# Tuning an antibody against MsrA, one substitution at a time

The target is peptide methionine sulfoxide reductase MsrA from the DPANN group: MKATFGAGCFWHVQESFDKLEGVKSTEVGYMGGHKKEPSYKEVCRGETGHTEVCQVEYDPKKVSYNELLDIFWNIHDPFYKAKTQYRSVIFYHSPKQKELAEKALKGLEKKHKRKPATDIEKAATFWKAEDYHQKYYKKGFLRKVCRM

The starting antibody Fv, with each chain numbered sequentially: VH: DVQLQESGPSLVKPSQTLSLTCSVTGDFIFFVRFSWIRKFPGNRLEYMGYVMSDGVAQYNPSLKSRISITRDTSKNQYYLDLNSVTTEDTATYYCANIYNNYWGQGTLVTVSA VL: DIVLTQSPATLSVTPGNSVSLSCRASQSVGRFLHWYQQKSHESPRLLIKYASRRASGIPSRFSGSGSGTDFTLSINSVETEDFGMYFCQQTEFGDYTFGGGTKLEIK

Here is the predicted structure of the unmutated complex.
Amino acid sequence: MKATFGAGCFWHVQESFDKLEGVKSTEVGYMGGHKKEPSYKEVCRGETGHTEVCQVEYDPKKVSYNELLDIFWNIHDPFYKAKTQYRSVIFYHSPKQKELAEKALKGLEKKHKRKPATDIEKAATFWKAEDYHQKYYKKGFLRKVCRM
Amino acid sequence: DVQLQESGPSLVKPSQTLSLTCSVTGDFIFFVRFSWIRKFPGNRLEYMGYVMSDGVAQYNPSLKSRISITRDTSKNQYYLDLNSVTTEDTATYYCANIYNNYWGQGTLVTVSA
Amino acid sequence: DIVLTQSPATLSVTPGNSVSLSCRASQSVGRFLHWYQQKSHESPRLLIKYASRRASGIPSRFSGSGSGTDFTLSINSVETEDFGMYFCQQTEFGDYTFGGGTKLEIK
Repeated sequence: MKATFGAGCFWHVQESFDKLEGVKSTEVGYMGGHKKEPSYKEVCRGETGHTEVCQVEYDPKKVSYNELLDIFWNIHDPFYKAKTQYRSVIFYHSPKQKELAEKALKGLEKKHKRKPATDIEKAATFWKAEDYHQKYYKKGFLRKVCRM
Repeated sequence: DVQLQESGPSLVKPSQTLSLTCSVTGDFIFFVRFSWIRKFPGNRLEYMGYVMSDGVAQYNPSLKSRISITRDTSKNQYYLDLNSVTTEDTATYYCANIYNNYWGQGTLVTVSA
Repeated sequence: DIVLTQSPATLSVTPGNSVSLSCRASQSVGRFLHWYQQKSHESPRLLIKYASRRASGIPSRFSGSGSGTDFTLSINSVETEDFGMYFCQQTEFGDYTFGGGTKLEIK
């Protein structure tokens, strides 16, 4: 099954999901904008409408969508309203994912007594990011900070 | 690697404010929530509260009138202030990021006249 | 306010035997219940997260079960390094409450 999340810089986001049992694969890319085949540089300019996302392929028998949501809420600040490239967003792939995401968002609002900035949107075309972005933190000795 | 280290006084007098600093060093990890926990003599743990990355805190209701948890992002430091302490506040104090399972080594603070 | 009640307060066991430690929540915490071990002069060590998931590097003799209000930590064939304090913690509510702890000691 697929799940897609925007939670800021996708380097950190991918690493967080990759280490979870039940996740079969992850890819980072762009979603939600209007430009076809966007490049990283085009997304950074802010005129494509695209958000950096991590798309997760998971085995629902080993990890639930709610568990993926728990990771999502804990790897970024959902109350910070970031620019479109780095915004907090859940791209749902089914009515059930939409229902679970909305329930989780209400729970988060109640827990912290603040309204999250997270958007919940229907999944759109996933545009895979350039190869050097894939699994970035597994490719070197030094952990570099993604510029946001 | 990420290291968390508590620092501050080991002895505080009753009615004073206990002030501790947690310094974070090593690899970059984005901490959404940053927590303070204490262990009393007799080994009971108490969760004291957390501060979010945007500076907003949430506290254990039993401490809410006495506690302040704050941060300084430029120094990568987190702070605990506990006002009007008594001997019952004698404990080992830990800073932690619970979600990522990072804990400081703990610092013993004794409240005594 | 949520209260986590751990029982027994102290559990004496001969190495090689198995034990179960109980944690009961005053309200449902769903699956948001975690188990820690703490030995003298050490920071808490995460054992089990989300009721039943072993943390990285934790031996398979540790297992967790339960949901809602009743949770159990099981240690099959206790080893001498397992003696110490055990705590449950909930993260469903924003106060992130710990239980009172169970001391596991040699019989």

Every structure and binding outcome here is a computational prediction, and none comes from an assay.

## 1. What does heavy M52L do?

Heavy Met52, in CDR-H2, rests against target Phe79. With leucine there, the variant ranks far lower than the starting design, and no reliable binding pose emerges. Branched leucine may be unable to follow the target's loop as flexible methionine does.

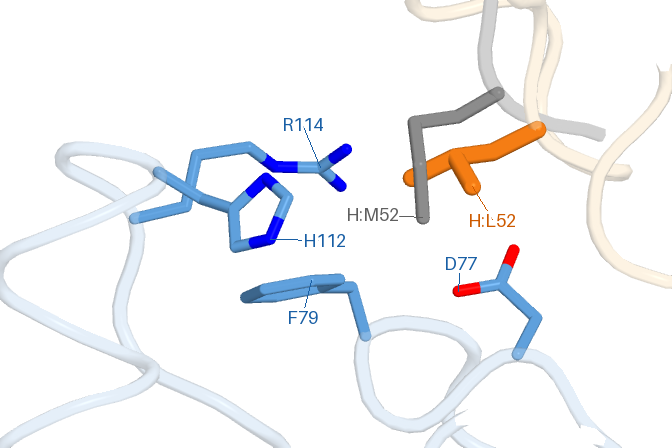
Heavy M52L near target Asp77, Phe79, His112 and Arg114, with the old side chain gray, the new one orange and target residues blue. Only one of the repeated predictions is pictured each time, with dashes for its possible hydrogen bonds; only those that persist from model to model count as bonds in the text.

## 2. How does heavy Y99N fare?

In CDR-H3, heavy Tyr99 lies against target Asn74, a helix residue. The asparagine variant is expected to be a much weaker binder. Its placement is uncertain, perhaps because a small amide cannot replace the ring's broad surface.

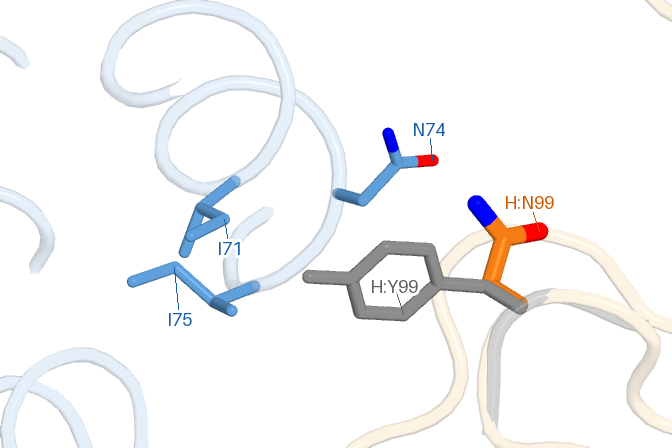
Heavy Y99N, overlaid on the earlier pose, with target Ile71, Asn74 and Ile75.

## 3. What follows from light Y96R?

Light Tyr96, in CDR-L3, leans on target Lys111. Arginine here ranks far lower and leaves the complex without a dependable model. Putting a positive charge beside the lysine is a plausible cause.

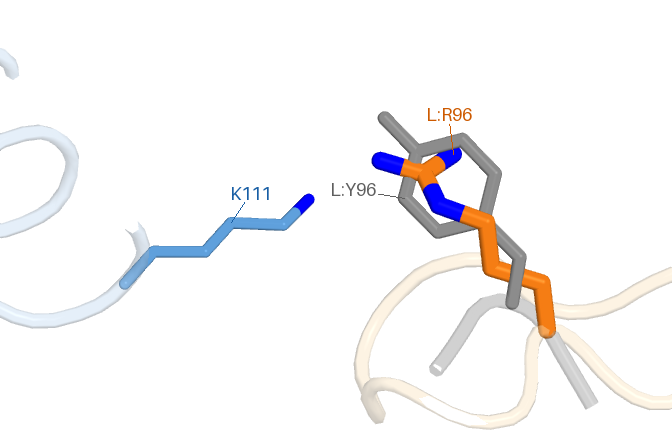
Light Y96R beside target Lys111.

## 4. What about heavy Y99L?

This substitution gives heavy Tyr99, the neighbor of target Asn74, a hydrophobic replacement. The variant ranks far below the starting design, with no convincing pose. Since neither asparagine nor leucine serves, the position probably needs tyrosine's size or flat shape.

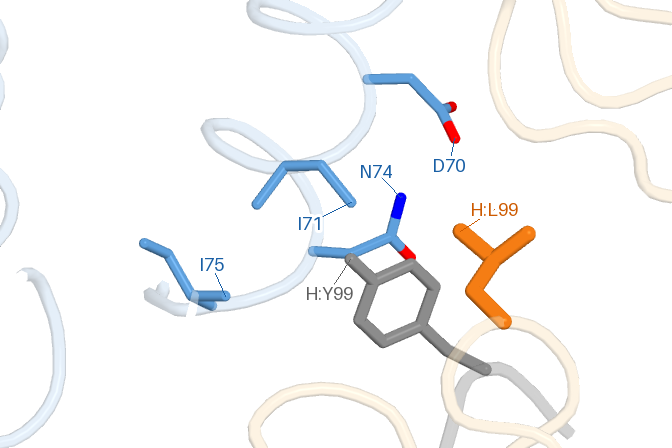
Heavy Y99L with target Asp70, Ile71, Asn74 and Ile75.

## 5. How does heavy V32W compare?

Heavy Val32, in CDR-H1, nestles against target Asn74, Ile75 and His76. Tryptophan is expected to make a much weaker binder. No trustworthy arrangement appears, suggesting that the double ring is too bulky for this spot.

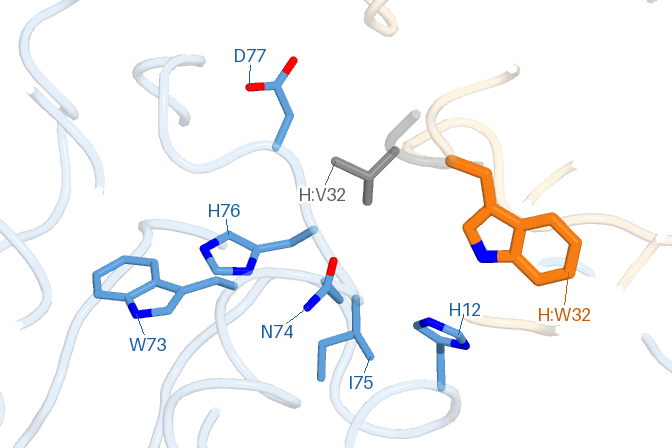
Heavy V32W, overlaid on the earlier pose, with target His12 and Trp73 through Asp77.

## 6. What happens with heavy Y50R?

Heavy Tyr50, in CDR-H2, both presses against target His112 and hydrogen bonds to it. The arginine variant ranks far lower, so the starting design remains the incumbent. The new contacts cannot be assigned reliably, but arginine may lose the ring's fit while bringing positive charge near target Lys111.

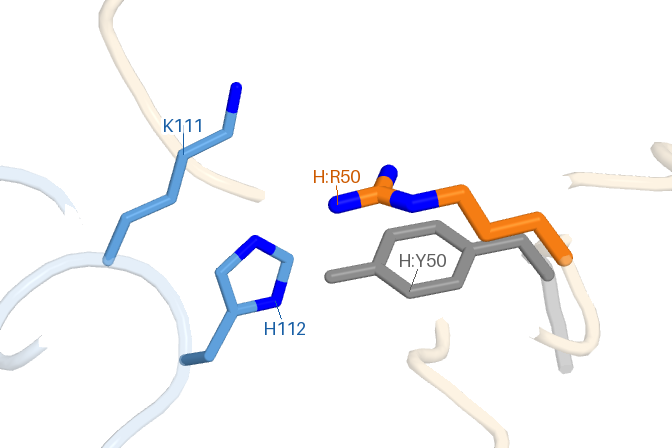
Heavy Y50R, overlaid on the earlier pose, with target Lys111 and His112.

## 7. What does light G30D do?

Light Gly30, in CDR-L1, has no consistent contact with the target. With aspartate, the variant ranks higher and becomes the incumbent, so later variants carry G30D. Light Asp30 hydrogen bonds to target Asn66, which likely helps by adding a polar contact without sacrificing an existing side chain.

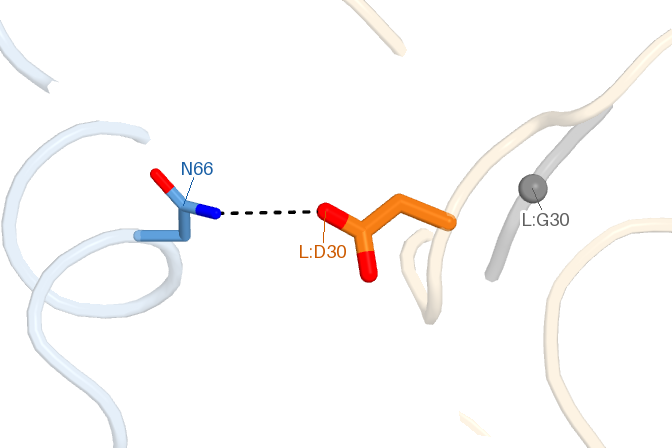
Light G30D beside target Asn66.

## 8. Where does heavy Y50W rank?

Tryptophan replaces heavy Tyr50, the hydrogen-bonding partner of target His112. This variant ranks far below the incumbent and cannot be placed with confidence. Together with the arginine result, that suggests tyrosine's particular shape and hydroxyl position matter.

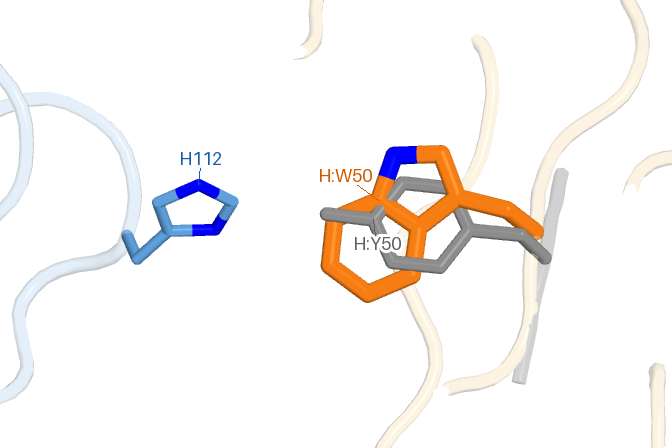
Heavy Y50W beside target His112.

## 9. How does light F93D fare?

In the incumbent, light Phe93 of CDR-L3 covers target Ala104 and Gly107. Aspartate ranks about the same and is not kept. It only grazes target Lys111, and the contacts do not explain why losing the ring costs so little.

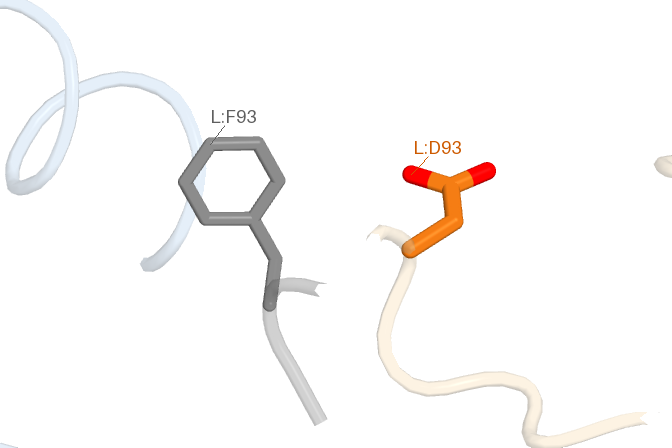
Light F93D, with the old binder overlaid on the new pose and no target residue close enough to draw.

## 10. What follows from heavy V56E?

Heavy Val56, in CDR-H2, sits against target Arg114. Glutamate leaves the ranking essentially unchanged, and valine stays. Despite their opposite charges, the glutamate hardly meets the arginine, so any attraction may merely offset the lost packing.

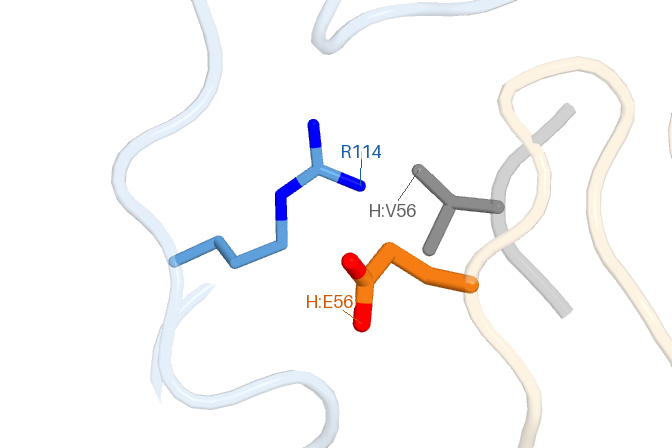
Heavy V56E beside target Arg114.

## 11. What about light F32N?

Light Phe32, in CDR-L1, lies across target Asn66 and Asp70, a helical turn apart. The asparagine variant is expected to be a weaker binder. It retains only a faint contact with Asp70, suggesting that even this polar surface benefits from a ring's coverage.

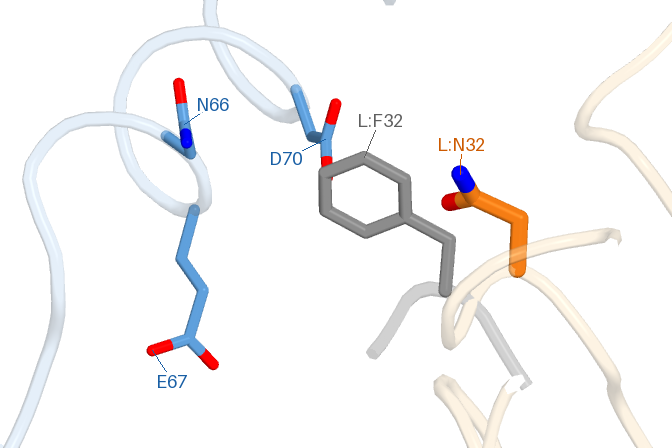
Light F32N with target Asn66, Glu67 and Asp70.

## 12. How does light D95E compare?

Light Asp95, in CDR-L3, rests against target Lys111 and forms a salt bridge with it. Glutamate ranks roughly level with the incumbent and is not adopted. The salt bridge survives, probably because the flexible lysine accommodates a longer partner.

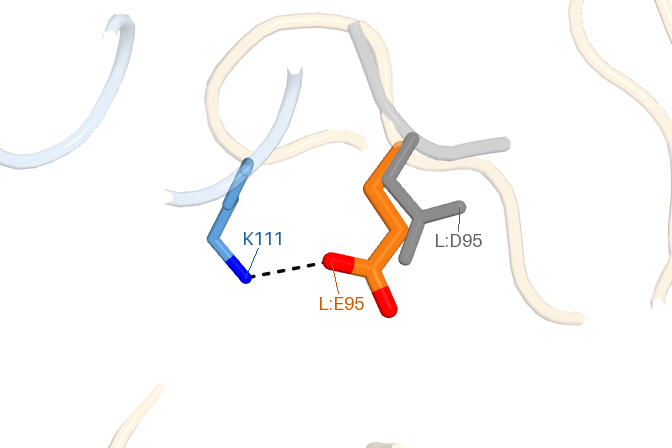
Light D95E beside target Lys111.

## 13. What happens with light F32W?

This substitution enlarges the ring of light Phe32, which contacts target Asn66 and Asp70. A much weaker binder is expected, and its pose is unresolved. With asparagine apparently too small and tryptophan perhaps too large, phenylalanine seems well sized.

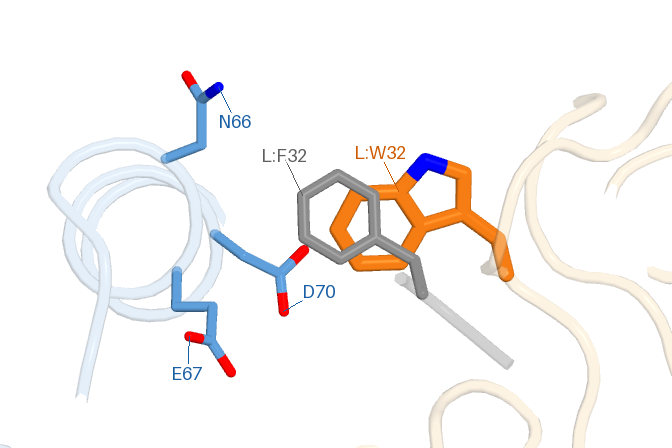
Light F32W with target Asn66, Glu67 and Asp70.

## 14. Where does light D95K rank?

Lysine reverses the charge of light Asp95, the salt-bridge partner of target Lys111. The variant ranks far lower and yields no reliable complex. Repulsion between the lysines is the likely reason, and the tolerance for glutamate also points to charge mattering more than exact length.

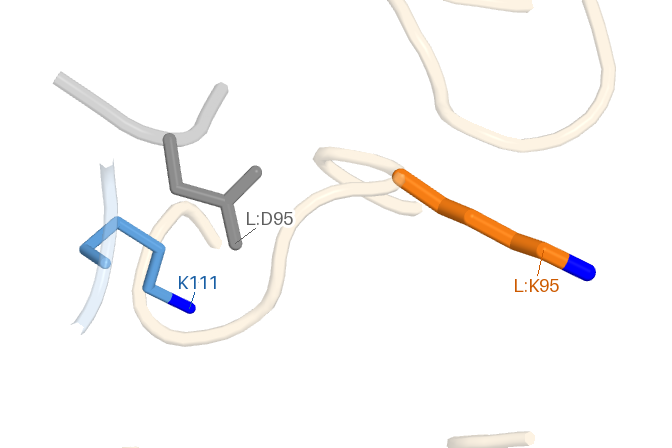
Light D95K, overlaid on the earlier pose, with target Lys111.

## 15. What does heavy V32S do?

In the incumbent, heavy Val32 touches target Ile75 and His76. Serine ranks lower and makes no lasting contact with the target. Taken with the tryptophan result, this suggests a site suited to a compact hydrophobic side chain.

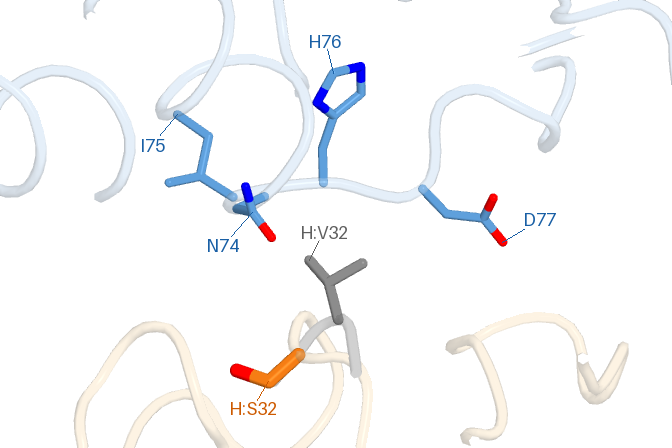
Heavy V32S with target Asn74, Ile75, His76 and Asp77.

## 16. How does heavy Q58L fare?

Heavy Gln58, in CDR-H2, only brushes target Lys111 and His112. The leucine variant ranks higher and takes over as the incumbent. Leucine packs against both residues, plausibly because its nonpolar surface suits the lysine's hydrocarbon stem and the histidine's ring.

Shifts elsewhere may also contribute. Heavy Asp27 gains a salt bridge with target Arg143 and heavy Phe30 gains contact with target His12, while heavy Asp54 loses its salt bridge with target Arg114.

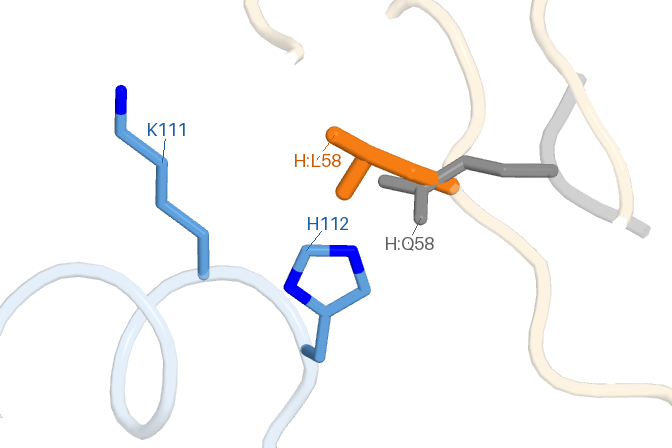
Heavy Q58L with target Lys111 and His112.

## What does this target want from a binder?

The best design overall combines light G30D and heavy Q58L: VH: DVQLQESGPSLVKPSQTLSLTCSVTGDFIFFVRFSWIRKFPGNRLEYMGYVMSDGVALYNPSLKSRISITRDTSKNQYYLDLNSVTTEDTATYYCANIYNNYWGQGTLVTVSA VL: DIVLTQSPATLSVTPGNSVSLSCRASQSVDRFLHWYQQKSHESPRLLIKYASRRASGIPSRFSGSGSGTDFTLSINSVETEDFGMYFCQQTEFGDYTFGGGTKLEIK

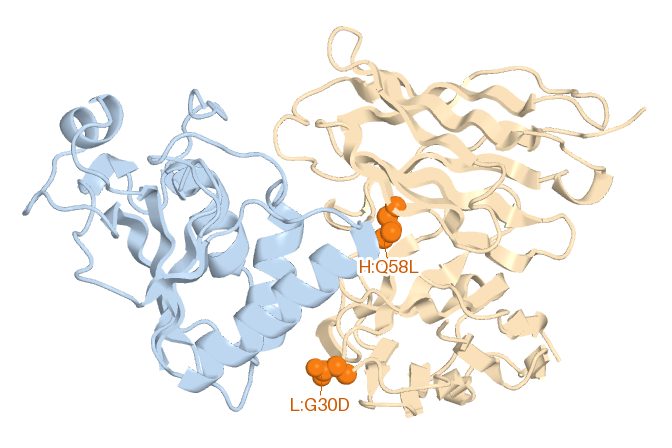
The final complex, with the target pale blue, the binder pale orange, and the side chains from light G30D and heavy Q58L as orange spheres.

This design ranks far higher than the start, though its interface is predicted with only moderate confidence.

On the heavy chain, the predictions favor a close fit along target Asn74 through Phe79: compact, hydrophobic Val32, flexible Met52 and aromatic Tyr99. They also favor heavy Tyr50 as a hydrogen-bonding partner for target His112, with nonpolar heavy Leu58 packed alongside.

On the light chain, they favor Phe32 against the helix bearing target Asn66 and Asp70, an acidic residue at position 95 for target Lys111, and tyrosine over arginine at 96. Aspartate is preferred to glycine at light 30, although its hydrogen bond to target Asn66 is not among the final model's contacts. Light 93 and heavy 56 each tolerate an acidic residue without benefit.

The predictions argue against positive charge near target Lys111 and His112, against tryptophan at heavy 32, heavy 50 or light 32, and against shrinking heavy Val32, heavy Tyr99 or light Phe32. They favor keeping those contacts intact and building new ones from positions that touch the target little or not at all.